Fitting a minibinder to a GNAT family acetyltransferase

The binder covers a surface made of two helices, their neighbouring loops and the start of the target chain. This patch mixes charged and nonpolar side chains with several glycines, and it belongs to an acetyltransferase (GNAT) family protein from Alphaproteobacteria. All structures and binding effects described here are computed, and none is measured.

Target sequence: MTVEIKQATAPEDLRDAYGLVHALAEHEGSLEYLKITEEAFVKKAMGDSPEIFAFTAKLDGDIVGVATGFRRLHIWNGTHLVELDDLYVVEAARGFGIGTKLLYAVGALGKAENVPVRWMVNEDNEGAIRLYEHIGAKVWIKGVCWWTPENIPG

Starting binder, 94 residues: GKFPLDKEALVKFFERVAEAWKEGIPSVAIELDLDPKNEEEIEEIKEQVVELYLEYRGLTPEDPEYEQVKEGFSLNVLVYKNKEGRLIVEWVDI

In silico complex, binder last:
Amino acid sequence: MTVEIKQATAPEDLRDAYGLVHALAEHEGSLEYLKITEEAFVKKAMGDSPEIFAFTAKLDGDIVGVATGFRRLHIWNGTHLVELDDLYVVEAARGFGIGTKLLYAVGALGKAENVPVRWMVNEDNEGAIRLYEHIGAKVWIKGVCWWTPENIPG
Amino acid sequence: GKFPLDKEALVKFFERVAEAWKEGIPSVAIELDLDPKNEEEIEEIKEQVVELYLEYRGLTPEDPEYEQVKEGFSLNVLVYKNKEGRLIVEWVDI
């Protein structure tokens, strides 16, 4: 059994990554919120200065995991940080540490660029929080505000 | 190893871990009746637990997947004392 983690840069690998993002959305009943198309996802992840990145995990050549993210400006730091957005491993590939390996691959990107890596975790996911703290991440609890245009005055 | 692990209890824990990843349950924990004095002893307990897991899986260093299974399990297993001072072995999948 061979686990391979790499950044997806070719169109066919990026389509595989999108397929897992789509599967995640289906699994969570969140498909109505997945607005980006496969074509747009691939386009945004290609080129010399991609808007998003994707890492894939393959188990014996089969894609089984994905981590997506982007670089965002951190105003107080005056630099970017690396934001991890989605992290997903198919159920059949659990037990091989693949989710953690994907997290470390995103971590390596932040290390190489000498910037922090940021992601979110639900506060009731106590096991994941313990794991994140164990590997040296700091965890803050904050609310997320979402103010849609139809509810904004004016 | 140095610590007298409850092998029967840990095998049951490993079986629960296998069920957890099939059912999509993100973590499983067990309490061990051990009292490590420091972080070095906690790490020794973790190493012994990982070795026992490889035995449970029937893997030896000659098997081609040995190192990947060892690394994968080790990345997901935490050994720590909880607020009551009790030793916990927890498997977490992310």

Each candidate is made from the incumbent, the best design so far, and compared with it. Mutations are always in the binder, and target residues are identified as such.

Lys22, in the binder's first helix, grazes target Glu91, while Val92, in its third strand, rests on target Gly127 and Leu131. In the computational model, do Lys22Asn and Val92Tyr tighten or loosen the complex?

Prediction: They loosen it. No reliable bound arrangement emerges. Tyrosine may be too large for the valine's place, but the two mutations cannot be judged separately.

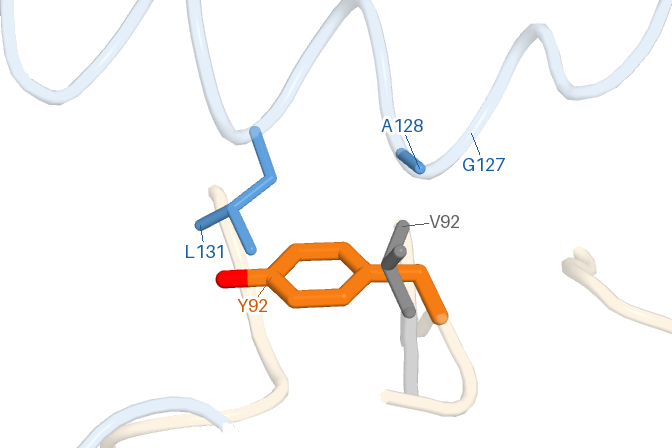
Val92Tyr beside target Gly127, Ala128 and Leu131, with the old side chain gray, the new one orange and target residues blue. Throughout, dashed lines are the polar contacts of just the one model drawn; the text counts only contacts that most of the models share.

Glu90, in the third strand, forms a salt bridge with target Arg130. Would you estimate that Glu90Lys improves, impairs or maintains binding?

Prediction: Likely impairs. The binder's placement becomes uncertain, probably because reversing the charge turns attraction to the arginine into repulsion.

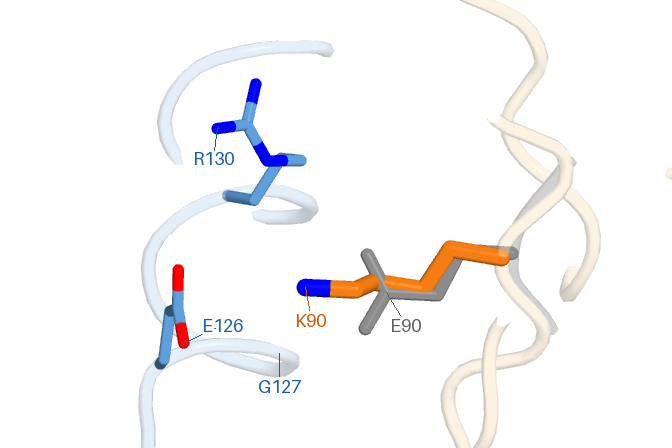
Glu90Lys with target Glu126, Gly127 and Arg130.

Glu71, in the third helix, makes a salt bridge with target Lys101. Leu78, in the second strand, lies against target Arg130, Leu131 and His134. Do Glu71Tyr and Leu78Phe make the binder stickier?

Prediction: No, less sticky. The model settles on no dependable complex. The loss of a charge pair, the bulk of the rings, or both could be responsible.

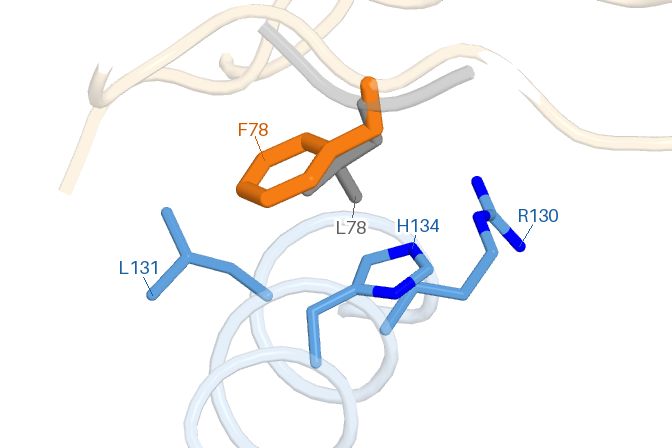
Leu78Phe with target Arg130, Leu131 and His134.

Leu78 and Glu90 both meet target Arg130, one through packing and the other through charge. Is combining Leu78Arg with Glu90Ile neutral for binding?

Prediction: No, it is strongly detrimental. There is no trustworthy structure to inspect, but the pair plausibly brings a positive charge near the target's arginine while removing its negative partner.

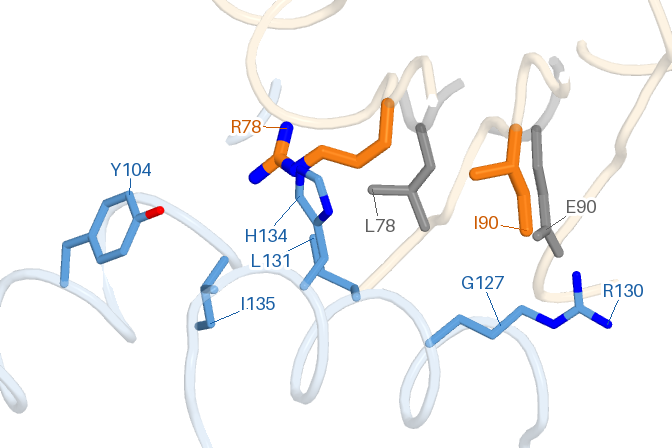
Leu78Arg and Glu90Ile with target residues including Arg130, Leu131 and His134.

Val92 sits against the target helix at Gly127 and Leu131. In the model, does Val92His tighten or loosen the complex?

Prediction: It loosens it. Histidine finds no lasting contact, and binder Ile94 loses touch with target Thr100 and Ala128. A larger, polar ring seems to fit poorly and disturb the end of the binder chain.

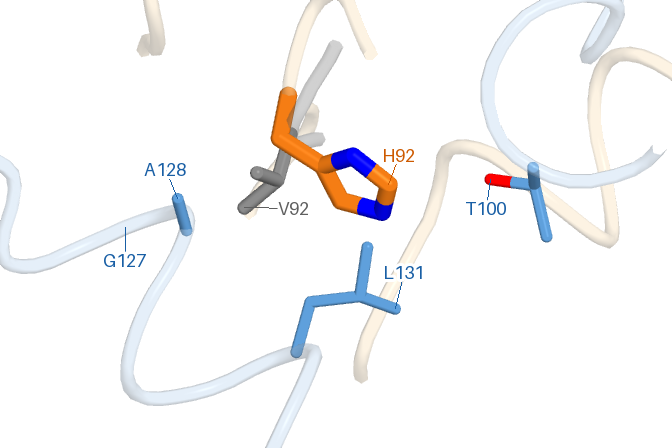
Val92His with target Thr100, Gly127, Ala128 and Leu131.

Glu71 pairs with target Lys101, and Leu78 touches target Arg130, Leu131 and His134. Should Glu71Met with Leu78Phe improve, impair or maintain binding?

Prediction: Likely impairs. Methionine still lies along the lysine but cannot form the salt bridge. Phenylalanine keeps target Leu131 and His134 but loses Arg130, and binder Ile94 leaves target Thr100. Either mutation could account for the decline.

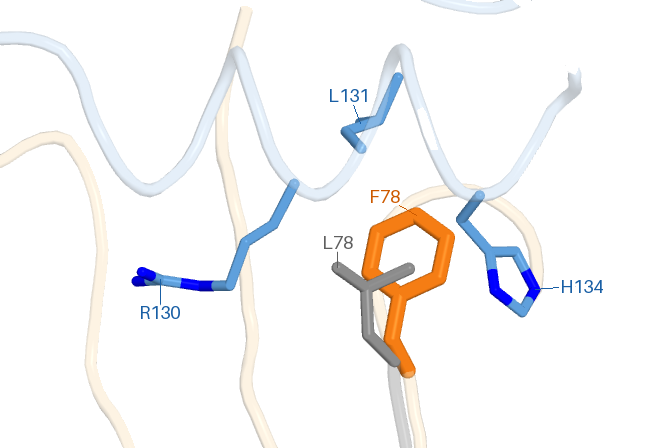
Leu78Phe beside target Arg130, Leu131 and His134.

Tyr80, in the second strand, leans on target Arg130 and hydrogen bonds to it. Asp93, in the terminal loop, forms a salt bridge with target Arg94. Do Tyr80Trp and Asp93Glu make the binder stickier?

Prediction: Yes, stickier, and both mutations pass into the new incumbent. Trp80 stays against target Arg130 without the hydrogen bond. Glu93 still touches target Arg94 but trades the salt bridge for a hydrogen bond to the backbone of target Gly95. Binder Leu75 also gains contact with target Gly97. The broader ring or the longer reach of glutamate may help, though neither is tested alone.

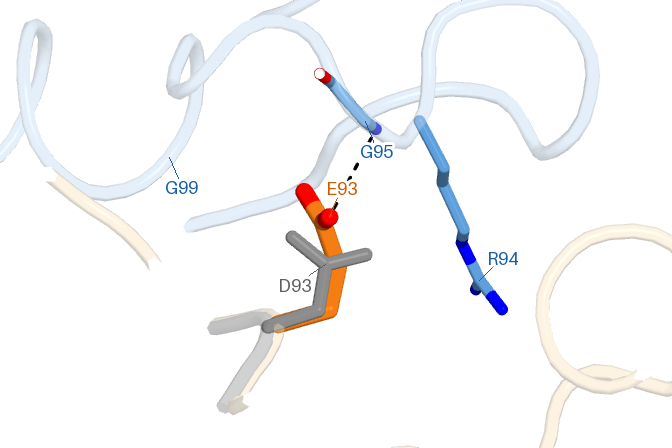
Asp93Glu with target Arg94, Gly95 and Gly99.

Gly72, in the third helix, only skims the target loop at Gly95, Phe96 and Gly97. Is Gly72Phe neutral as far as binding goes?

Prediction: No, it is detrimental. The ring reaches target Phe96, Gly97 and Lys101, and some contacts form elsewhere. However, binder Glu65 leaves target Met1, binder Leu75 leaves target Gly97, and binder Gln68 moves its hydrogen bond from target Lys101 to the backbone of target Val3. The added bulk probably shifts a closely seated helix.

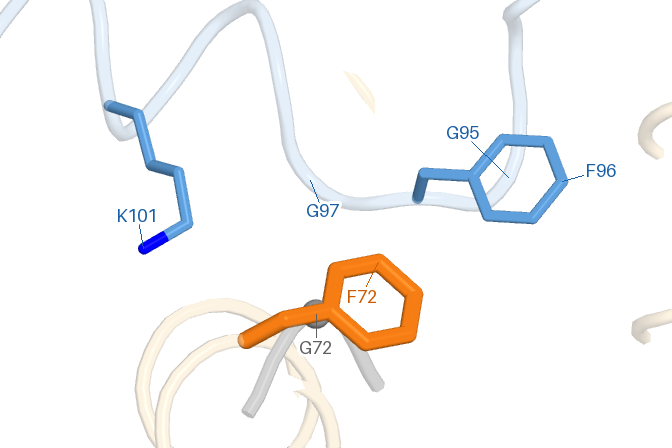
Gly72Phe with target Gly95, Phe96, Gly97 and Lys101.

Ile94, the binder's last residue, nestles among target Leu87, Gly99, Thr100, Leu103, Ala128 and Tyr132. Does Ile94Leu tighten or loosen the modelled complex?

Prediction: Neither; it is about as tight, and the incumbent keeps Ile94. Leucine exchanges target Leu103 for Leu131 and retains the other neighbours. This largely nonpolar pocket appears to accept either shape at the same size.

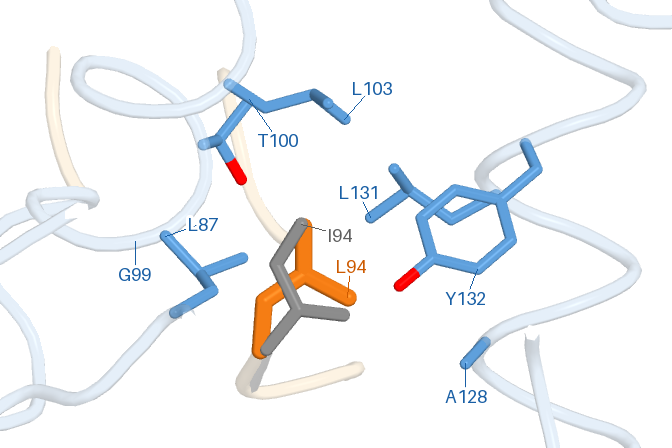
Ile94Leu with target residues including Leu87, Leu103, Leu131 and Tyr132.

Gly72, lacking a side chain, makes only faint contact with target Gly95, Phe96 and Gly97. Would you expect Gly72Tyr to improve, impair or maintain binding?

Prediction: Likely impairs, by a wide margin. Tyrosine touches target Val3, Phe96, Gly97 and Lys101, but binder Glu65 loses target Met1, and binder Gln68 loses its packing on target Val3 and its hydrogen bond to target Lys101. As with phenylalanine, the ring seems to win contacts at its neighbours' expense.

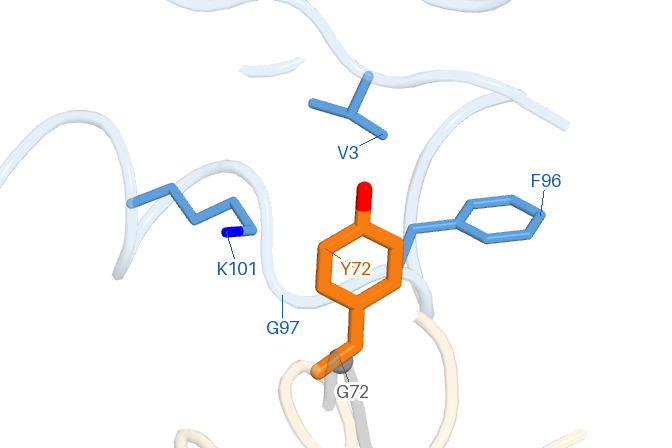
Gly72Tyr with target Val3, Phe96, Gly97 and Lys101.

Trp80 rests on target Arg130, and Ile94 occupies the pocket lined in part by target Leu87 and Leu103. Do Trp80Tyr and Ile94Val make the binder stickier?

Prediction: No, less sticky. Tyrosine recovers its hydrogen bond to the arginine, while valine picks up target Leu131 but no longer reaches Leu87 or Leu103. An underfilled pocket is a plausible cause, although the smaller ring at position 80 may also matter.

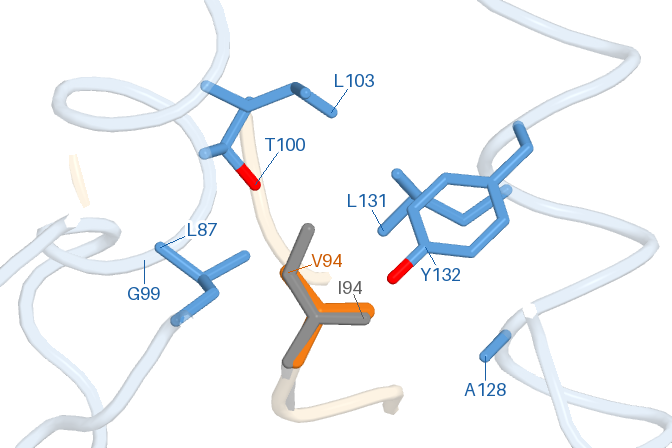
Ile94Val with target residues including Leu87, Leu103, Leu131 and Tyr132.

Glu71 holds its salt bridge to target Lys101, and the adjacent Gly72 brushes the target loop around Phe96. Is Glu71Gln together with Gly72Phe a neutral change?

Prediction: No, it is highly detrimental. Glutamine keeps no stable contact, and phenylalanine meets only target Lys101. Despite gains elsewhere, binder Glu65 and Gln68 lose their hold on target Met1 and Val3, respectively. Phenylalanine alone costs less, which suggests that losing the charge pair adds to the damage.

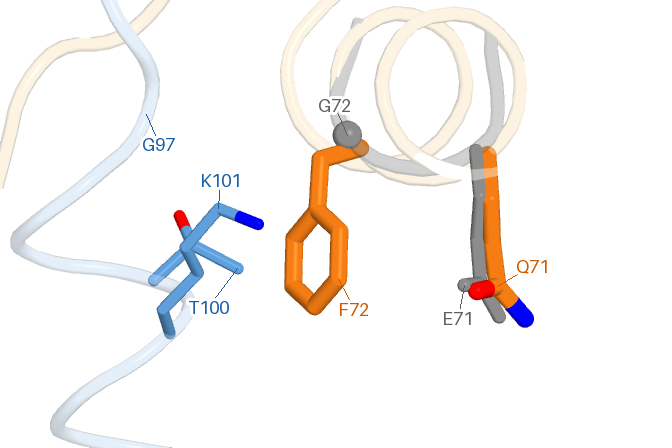
Gly72Phe and Glu71Gln with target Gly97, Thr100 and Lys101, the old binder overlaid on the new pose.

Gln68, in the third helix, touches target Met1 and Val3 and hydrogen bonds to target Lys101. In the model, does Gln68Leu tighten or loosen the complex?

Prediction: It tightens it, and this candidate becomes the incumbent. Leucine keeps target Met1 and Val3 and adds Phe96. Binder Asn76 switches its hydrogen bond from the backbone of target Gly97 to target Thr100, and binder Leu75 loses that glycine. A nonpolar side chain probably suits this greasy patch well enough to outweigh the lost bond to the lysine.

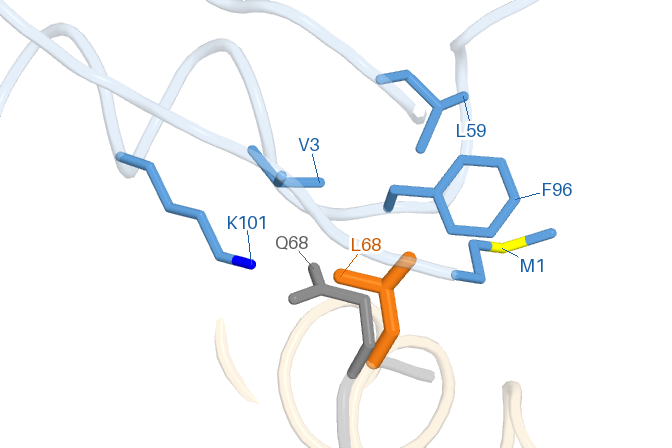
Gln68Leu with target Met1, Val3, Leu59, Phe96 and Lys101.

Val92 still lies against target Gly127 and Leu131. Is Val92Leu likely to improve, impair or maintain binding?

Prediction: Likely impairs, and severely. Leucine touches the same residues, while binder Asn76 loses its hydrogen bond to target Thr100. These contacts hardly explain so large a drop. Since the tyrosine and histidine candidates also fare worse, room here is probably limited.

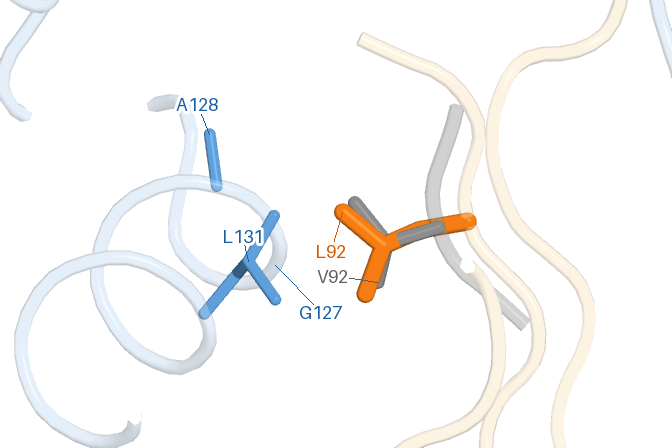
Val92Leu with target Gly127, Ala128 and Leu131.

Trp91, in the third strand, has no persistent contact with the target. Does Trp91Tyr make the binder stickier?

Prediction: Yes, stickier, and the mutation joins the incumbent. Tyrosine just grazes target Gly95, and binder Ile94 loses contact with target Ala128. The contacts leave this gain unexplained.

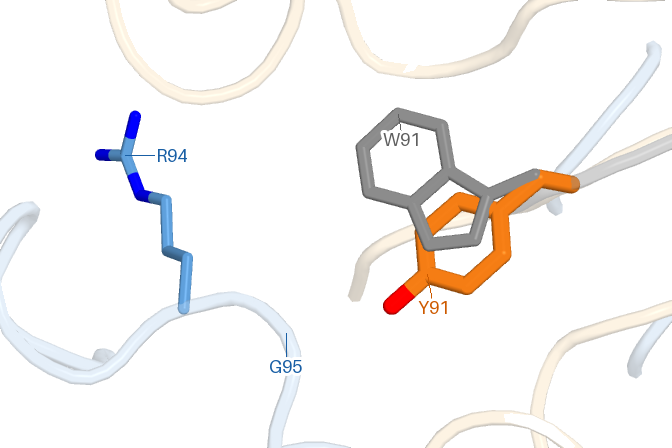
Trp91Tyr with target Arg94 and Gly95.

The best design overall carries Gln68Leu, Tyr80Trp, Trp91Tyr and Asp93Glu. It is predicted to bind far better than the start, with a confidently modelled interface.

Final sequence: GKFPLDKEALVKFFERVAEAWKEGIPSVAIELDLDPKNEEEIEEIKEQVVELYLEYRGLTPEDPEYELVKEGFSLNVLVWKNKEGRLIVEYVEI

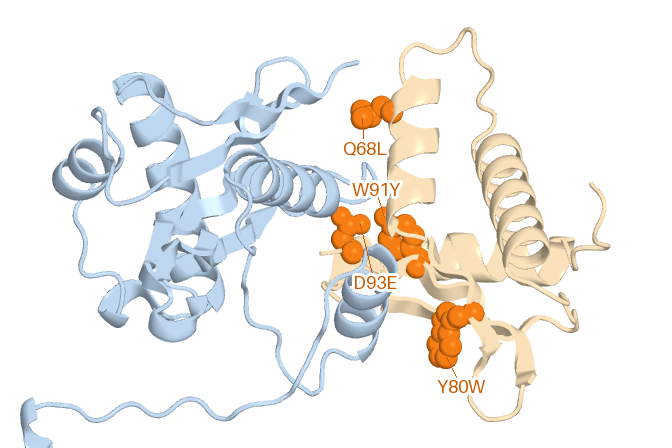
The whole final complex, with the target pale blue, the binder pale orange and side chains that differ from the start as orange spheres.

Against this target, the predictions favor nonpolar side chains of closely matched size. Binder Leu68 covers target Met1, Val3 and Phe96, while binder Leu78 and Val92 sit on the target helix bearing Leu131. Isoleucine or leucine at position 94 fills the pocket by target Leu87 and Tyr132.

They also favor acidic partners for the target's basic residues, with binder Glu71 facing Lys101 and binder Glu90 facing Arg130, the latter supported by a single mutation. Binder Trp80 and Glu93 are favored as a pair, and Tyr91 for reasons that remain unclear. The predictions argue against aromatic rings in place of binder Gly72, larger residues in place of binder Val92, and positive charge near target Arg130.